The target is a 2Fe-2S ferredoxin from Pseudomonadota.

Target sequence: MPTITFITAEGKEHAVTAEIGRSVMEIALEKSIPGVVAECNGSAACATCHCYFDPAFVEAIGPIGEHESDMLDFTASPRRPESRLSCQIRVADALHGMTVRIPAVQ

Starting nanobody, numbered sequentially rather than by an antibody scheme: QVQLVESGGGLVQAGGSLRLSCAASRSLSIFDIVGWYRQAPGKQRELVADIYDEGSTMYADSVKGRFTIARDNAKNTAYLQMNSLKPEDTAVYYCNAVTYGEEPTSLWGQGTQVTVSS

Structure prediction before any mutation:
Amino acid sequence: MPTITFITAEGKEHAVTAEIGRSVMEIALEKSIPGVVAECNGSAACATCHCYFDPAFVEAIGPIGEHESDMLDFTASPRRPESRLSCQIRVADALHGMTVRIPAVQ
Amino acid sequence: QVQLVESGGGLVQAGGSLRLSCAASRSLSIFDIVGWYRQAPGKQRELVADIYDEGSTMYADSVKGRFTIARDNAKNTAYLQMNSLKPEDTAVYYCNAVTYGEEPTSLWGQGTQVTVSS
């Protein structure tokens, strides 16, 4: 199973093993990672699962869809090029070693 | 095809400085993020510094205040100035350049060895 490292806004690292096929948001919630919120349960109807994803993994993560991009304009934390909704990113072997940064506010 | 070539690595004593260069074979300005990563033996590759197209930067906590990333789009080159080097900075340093959009791309250089002796 791939390892994903969550970094909280305070800088604390949480390395977890992640089941392939689960969303990054589901893994963070299952592992009780501080700072991850999912008000709309991964429907991409809100921007509360916003995280910053390691730019080096952009090919494995893939392109952003229009709906997700529209929702990222409403995140409580600043949108960056590496911003994604964690409910839209599925765990795969190619994501092994990826770092995900959790914003200070959702 | 864009190629990234790192240079400037070498052996240096603790407390010393090195400047790494990452030369792009084509326009560096097309990339949204240019970054430096490093990998020590037996460890995962880790982010050292990023510089965004608009000029903002981000650094790993372990290098803040000691390292400075810059990009010179006119020369198609990014730089990592490394000061106050420590033995734990010993690693292969890689340049990474990223574009987003419909065909996201992540390109890597071949790496340059930095060795800091005590």

All structures and outcomes here come from comparing computer-predicted interfaces, not from measurement.

## Trial 1

Q: What do Y100L, T105V and S106I do in the binder's CDR3?

A: They are predicted to diminish binding sharply. Tyr100 had rested against the target's Val58, Pro81 and Glu82, while Ser106 hydrogen-bonded to its Ala56 and Glu59. The more aliphatic loop finds no reliable placement, and no single swap can be blamed.

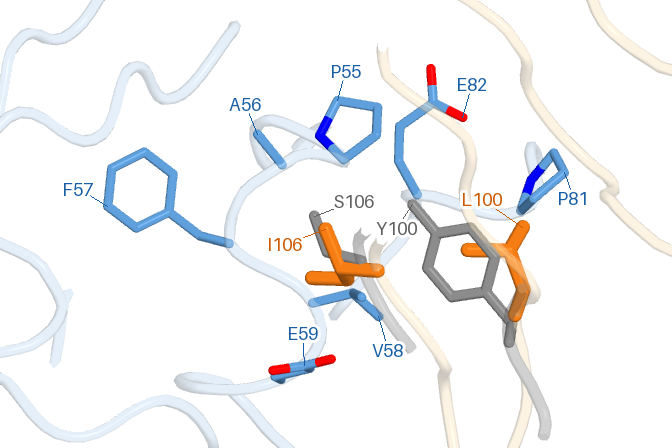
Y100L and S106I overlaid on the earlier pose near Ala56, Val58, Glu59 and Pro81, with old side chains gray, new ones orange and target residues blue. Each close-up shows one of several predicted models, with close polar atoms joined by dashes; the discussion ignores those that don't recur across predictions.

## Trial 2

Q: How does Y52N fare in CDR2?

A: Predicted binding diminishes greatly. Tyrosine lay against the target's Pro81 and hydrogen-bonded to Glu82. Asparagine, probably too short for either job, only grazes Arg80, and the binder shifts.

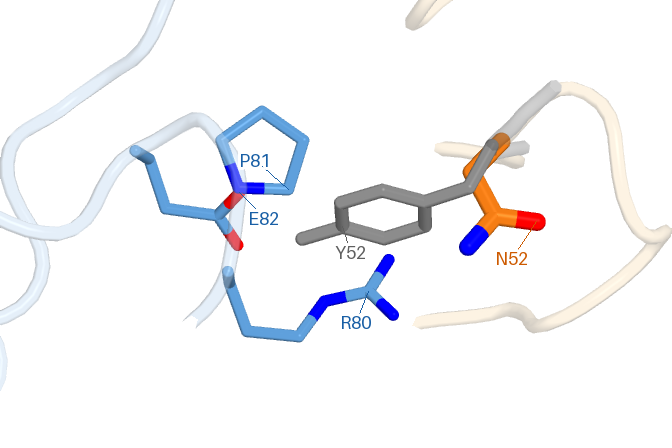
Y52N with target Arg80, Pro81 and Glu82.

## Trial 3

Q: What about P104E in CDR3?

A: This swap is predicted to diminish binding severely. Proline nestled against the target's Val58 and Pro63, whereas glutamate leaves the placement uncertain. Repulsion from the target's nearby Glu59 is a plausible cause.

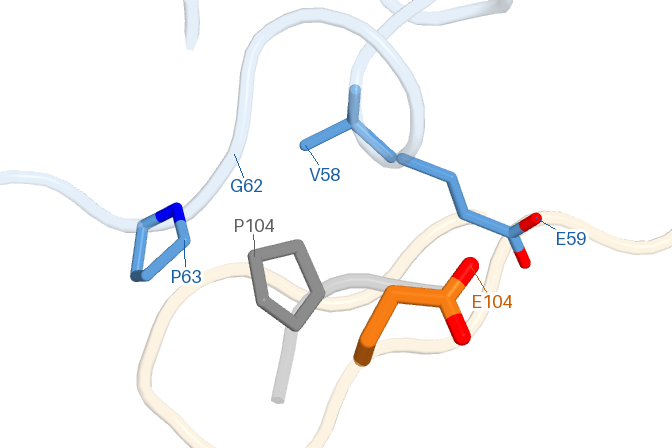
P104E overlaid on the earlier pose near target Val58, Glu59 and Pro63.

## Trial 4

Q: What follows from D50N in CDR2?

A: It is predicted to boost binding and joins the running best. Both side chains merely brush the target's Pro55, so contacts don't explain the gain. Shedding a negative charge near an acidic surface may help.

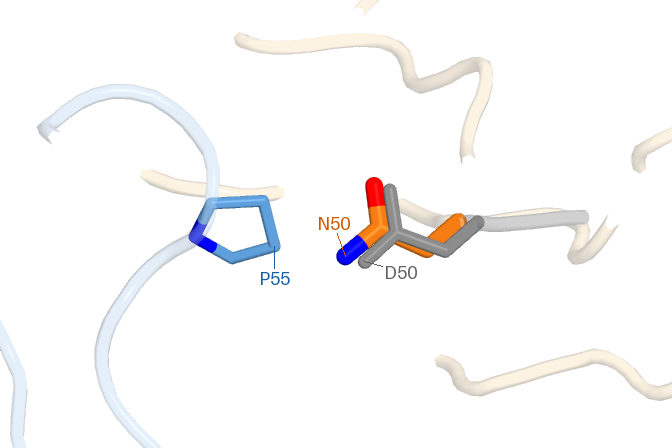
D50N beside target Pro55.

## Trial 5

Q: What happens with I33L in CDR1, plus P104R and T105Y in CDR3?

A: Together they diminish predicted binding. Leu33 keeps isoleucine's contact with the target's Pro55, but Arg104 holds Val58 without Pro63. Tyr105 settles against the target's Glu59 while the binder's Ser106 loses hold of it, perhaps a poor trade.

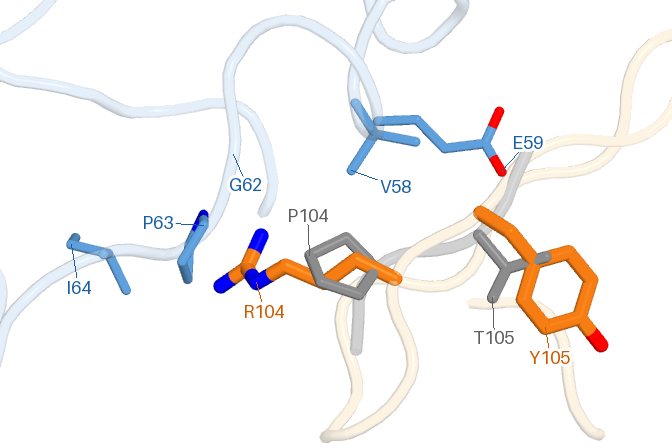
P104R and T105Y near target Val58, Glu59 and Pro63.

## Trial 6

Q: Does M58H in CDR2 make a difference?

A: Predicted binding is essentially unchanged, so methionine stays. Histidine leans on the target's Arg101 as methionine did. The binder's Tyr52 and Ser56 gain contact with target Arg80, to no net benefit.

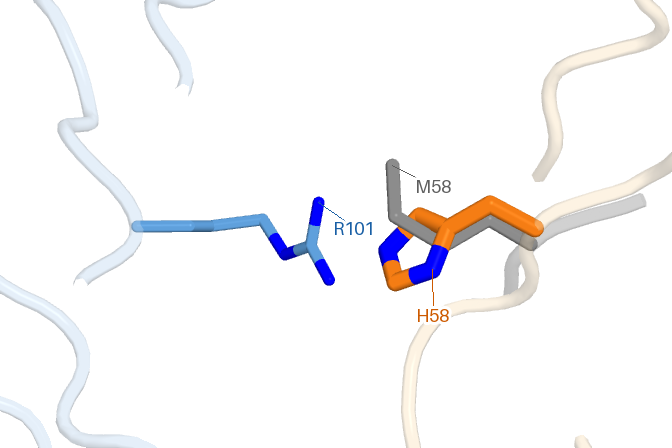
M58H beside target Arg101.

## Trial 7

Q: How do N96Y, Y100E and S106I play out in CDR3?

A: The combination is predicted to diminish binding. Tyr96 reaches the target's Pro55, but Glu100 abandons tyrosine's contacts with Val58, Pro81 and Glu82. Ile106 keeps the backbone hydrogen bond to target Glu59 yet, lacking a hydroxyl, loses the bond to Ala56. These losses probably outweigh the gains.

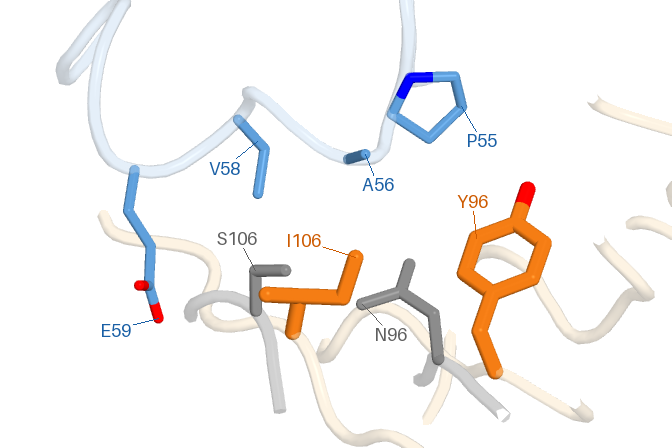
S106I and N96Y with target Pro55, Ala56 and Glu59.

## Trial 8

Q: What does one extra carbon do, with V98L in CDR3?

A: A large drop in binding is predicted. Valine fitted against the target's Pro55 and Val58, but with leucine no dependable binding position emerges. The space may be too tight for a longer side chain.

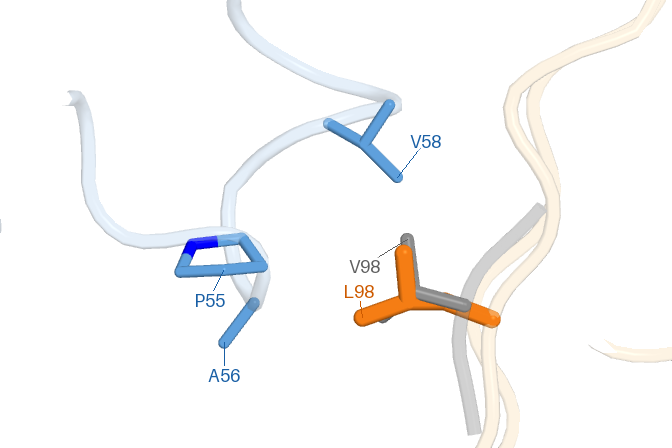
V98L near target Pro55, Ala56 and Val58.

## Trial 9

Q: What comes of Y52F in CDR2, with T105A and S106T in CDR3?

A: Modelled binding diminishes steeply, and the arrangement becomes uncertain. Phe52 lacks the hydroxyl for bonding to the target's Glu82, and Thr106 adds bulk beside its Ala56. Either could matter, as could Ala105, though Thr105 made little contact.

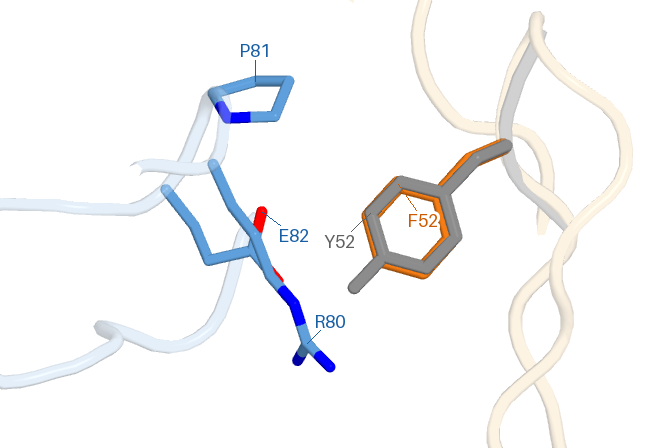
Y52F overlaid on the earlier pose near target Arg80, Pro81 and Glu82.

## Trial 10

Q: Where do N50D in CDR2, and T99N and T105R in CDR3, lead?

A: They are predicted to diminish binding greatly. Before and after, these positions only skim the target's Pro55, Val58 and Glu59, so contacts explain little. Restoring Asp50 undoes the earlier gain and may account for part of the loss.

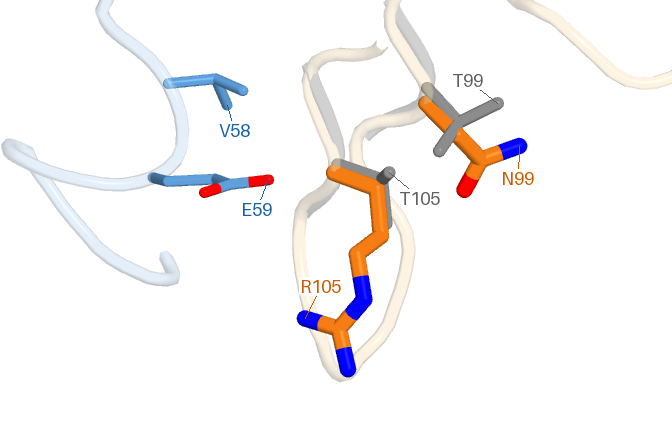
T105R and T99N near target Val58 and Glu59.

## Trial 11

Q: What is the effect of N50Y in CDR2, with P104R and T105H in CDR3?

A: The set is predicted to boost binding, and all three swaps enter the running best. Tyr50 reaches further than asparagine, lying against the target's Pro55 and hydrogen-bonding to Glu82. Arg104 spans the target's Val58, Gly62 and Pro63, and His105 turns a glancing contact with Glu59 into a hydrogen bond. Hydrogen-bond donors plausibly suit these glutamates, though this trial cannot divide the credit.

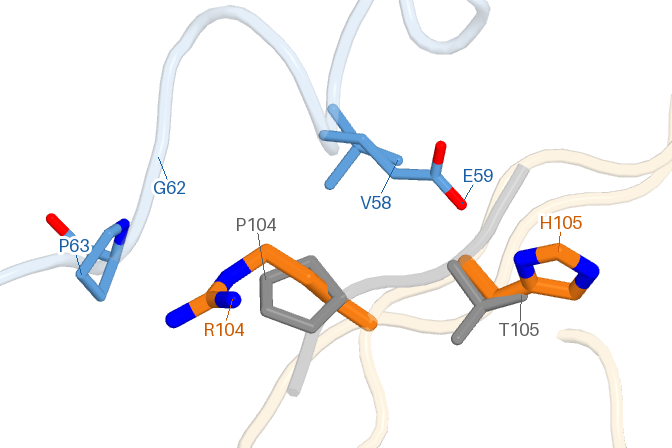
P104R and T105H with target Val58, Glu59, Gly62 and Pro63.

## Trial 12

Q: What if Y50D and Y52D in CDR2 accompany R104P in CDR3?

A: Predicted binding falls a long way. Both aspartates form salt bridges with the target's Arg80, but the tyrosines' hydrogen bonds to Glu82 vanish, and Asp50 sits near that like charge. Pro104 keeps arginine's contacts, which points suspicion toward the aspartates.

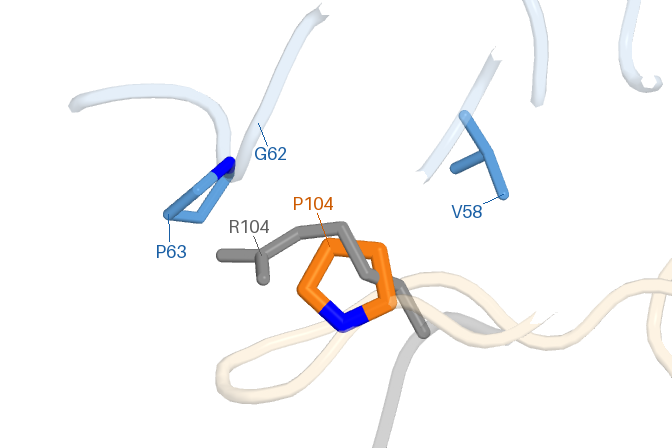
R104P beside target Val58, Gly62 and Pro63.

## Trial 13

Q: How does the binder respond to D32E, Y50W and Y100L, one in each CDR?

A: Binding is expected to diminish heavily. Glu32 loses aspartate's contact with the target's Pro81. Trp50 and Leu100 still touch the target's Pro55 and Val58, respectively, but both let go of Glu82, suggesting that hydrophobic bulk cannot replace the tyrosines.

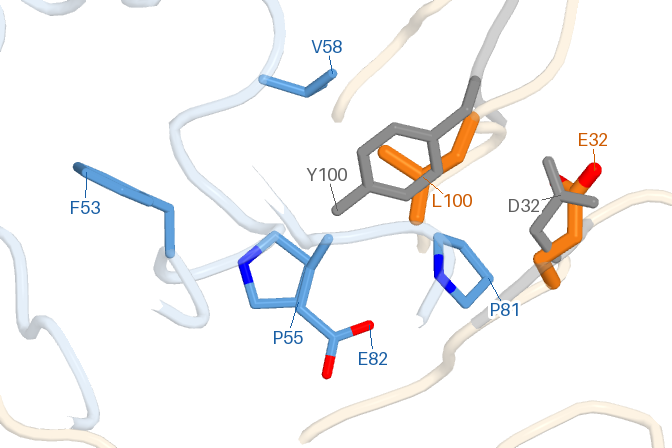
Y100L and D32E near target Val58, Pro81 and Glu82.

## Trial 14

Q: What does Y50T do on its own in CDR2?

A: It diminishes predicted binding. Threonine keeps a hydroxyl but apparently lacks the reach, losing the target's Pro55 and Glu82. The binder's Ile33 also slips off Glu82. This isolates Tyr50 as a contributor.

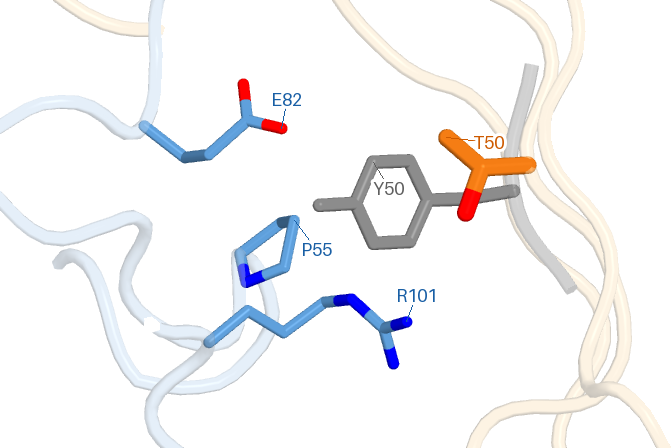
Y50T with target Pro55, Glu82 and Arg101.

## Trial 15

Q: How does a positive charge fare in CDR2, with Y52R?

A: The swap is predicted to diminish binding drastically, leaving no trustworthy placement. Arginine could in principle pair with the target's Glu82, but it removes the ring that lay along Arg80 and Pro81, and Arg80 may repel it.

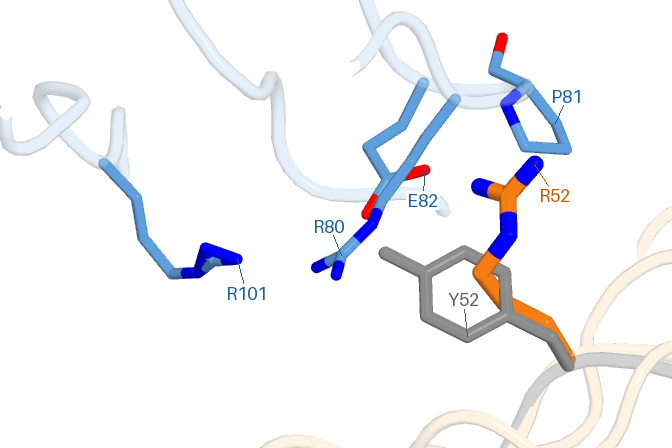
Y52R overlaid on the earlier pose near target Arg80, Pro81 and Glu82.

## Trial 16

Q: What happens when Y100A trims a CDR3 side chain?

A: Predicted binding diminishes sharply. Alanine keeps none of tyrosine's contacts with the target's Val58, Pro81 and Glu82. The binder's Arg104 moves from target Gly62 and Pro63 to Pro81, and Ser106 loses its bond to Ala56, suggesting that the ring also holds the loop in position.

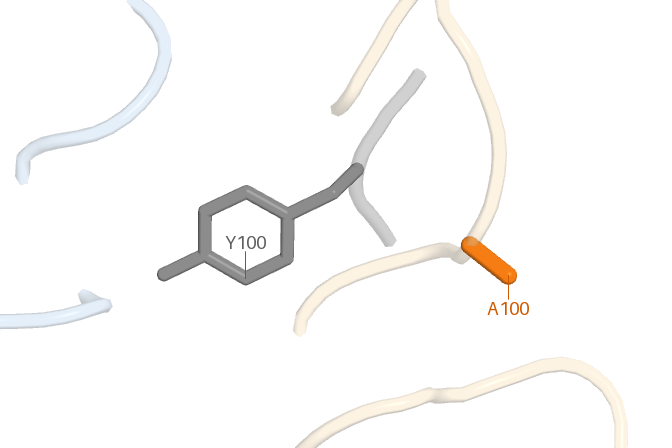
Y100A with the old binder overlaid on the new pose, where no target residue is close enough to draw.

## What the target wants

The best design comes from trial 11 and differs from the start by D50Y, P104R and T105H. Its interface is confidently modelled, and its predicted binding is far stronger than the starting design's.

Final sequence: QVQLVESGGGLVQAGGSLRLSCAASRSLSIFDIVGWYRQAPGKQRELVAYIYDEGSTMYADSVKGRFTIARDNAKNTAYLQMNSLKPEDTAVYYCNAVTYGEERHSLWGQGTQVTVSS

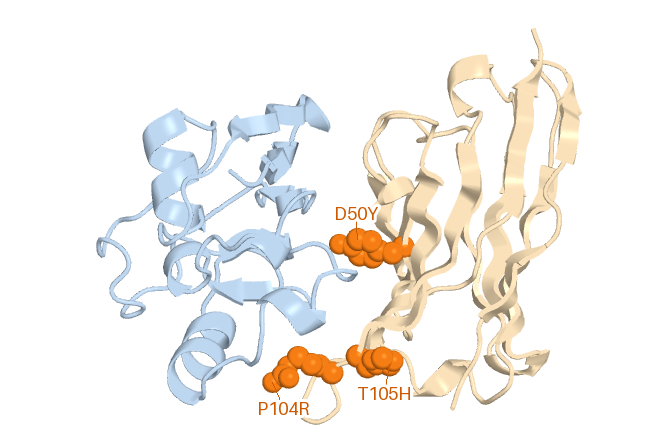
The final complex, with the target pale blue, the binder pale orange and side chains that differ from the start as orange spheres.

The predictions favor tyrosines at binder positions 50, 52 and 100. Their rings cover the target's Pro55, Val58 and Pro81, and Tyr50 and Tyr52 hydrogen-bond to its Glu82. They also favor a compact valine at 98, against target Pro55 and Val58.

Further along CDR3, the favored pattern is arginine or proline at 104, over target Val58 and Pro63, then His105 bonding to Glu59 and a small Ser106 bonding to Ala56 and Glu59. Support for His105 and Ser106 comes only from combined swaps. The binder's framework residues Tyr37 and Trp108 meet the target around Asp54 and Ala56 but go untested, while binder position 58 accepts methionine or histidine.

The predictions argue against shrinking the tyrosines, putting arginine at 52, lengthening Val98, or placing acidic side chains at 50 or 104, near the target's glutamates.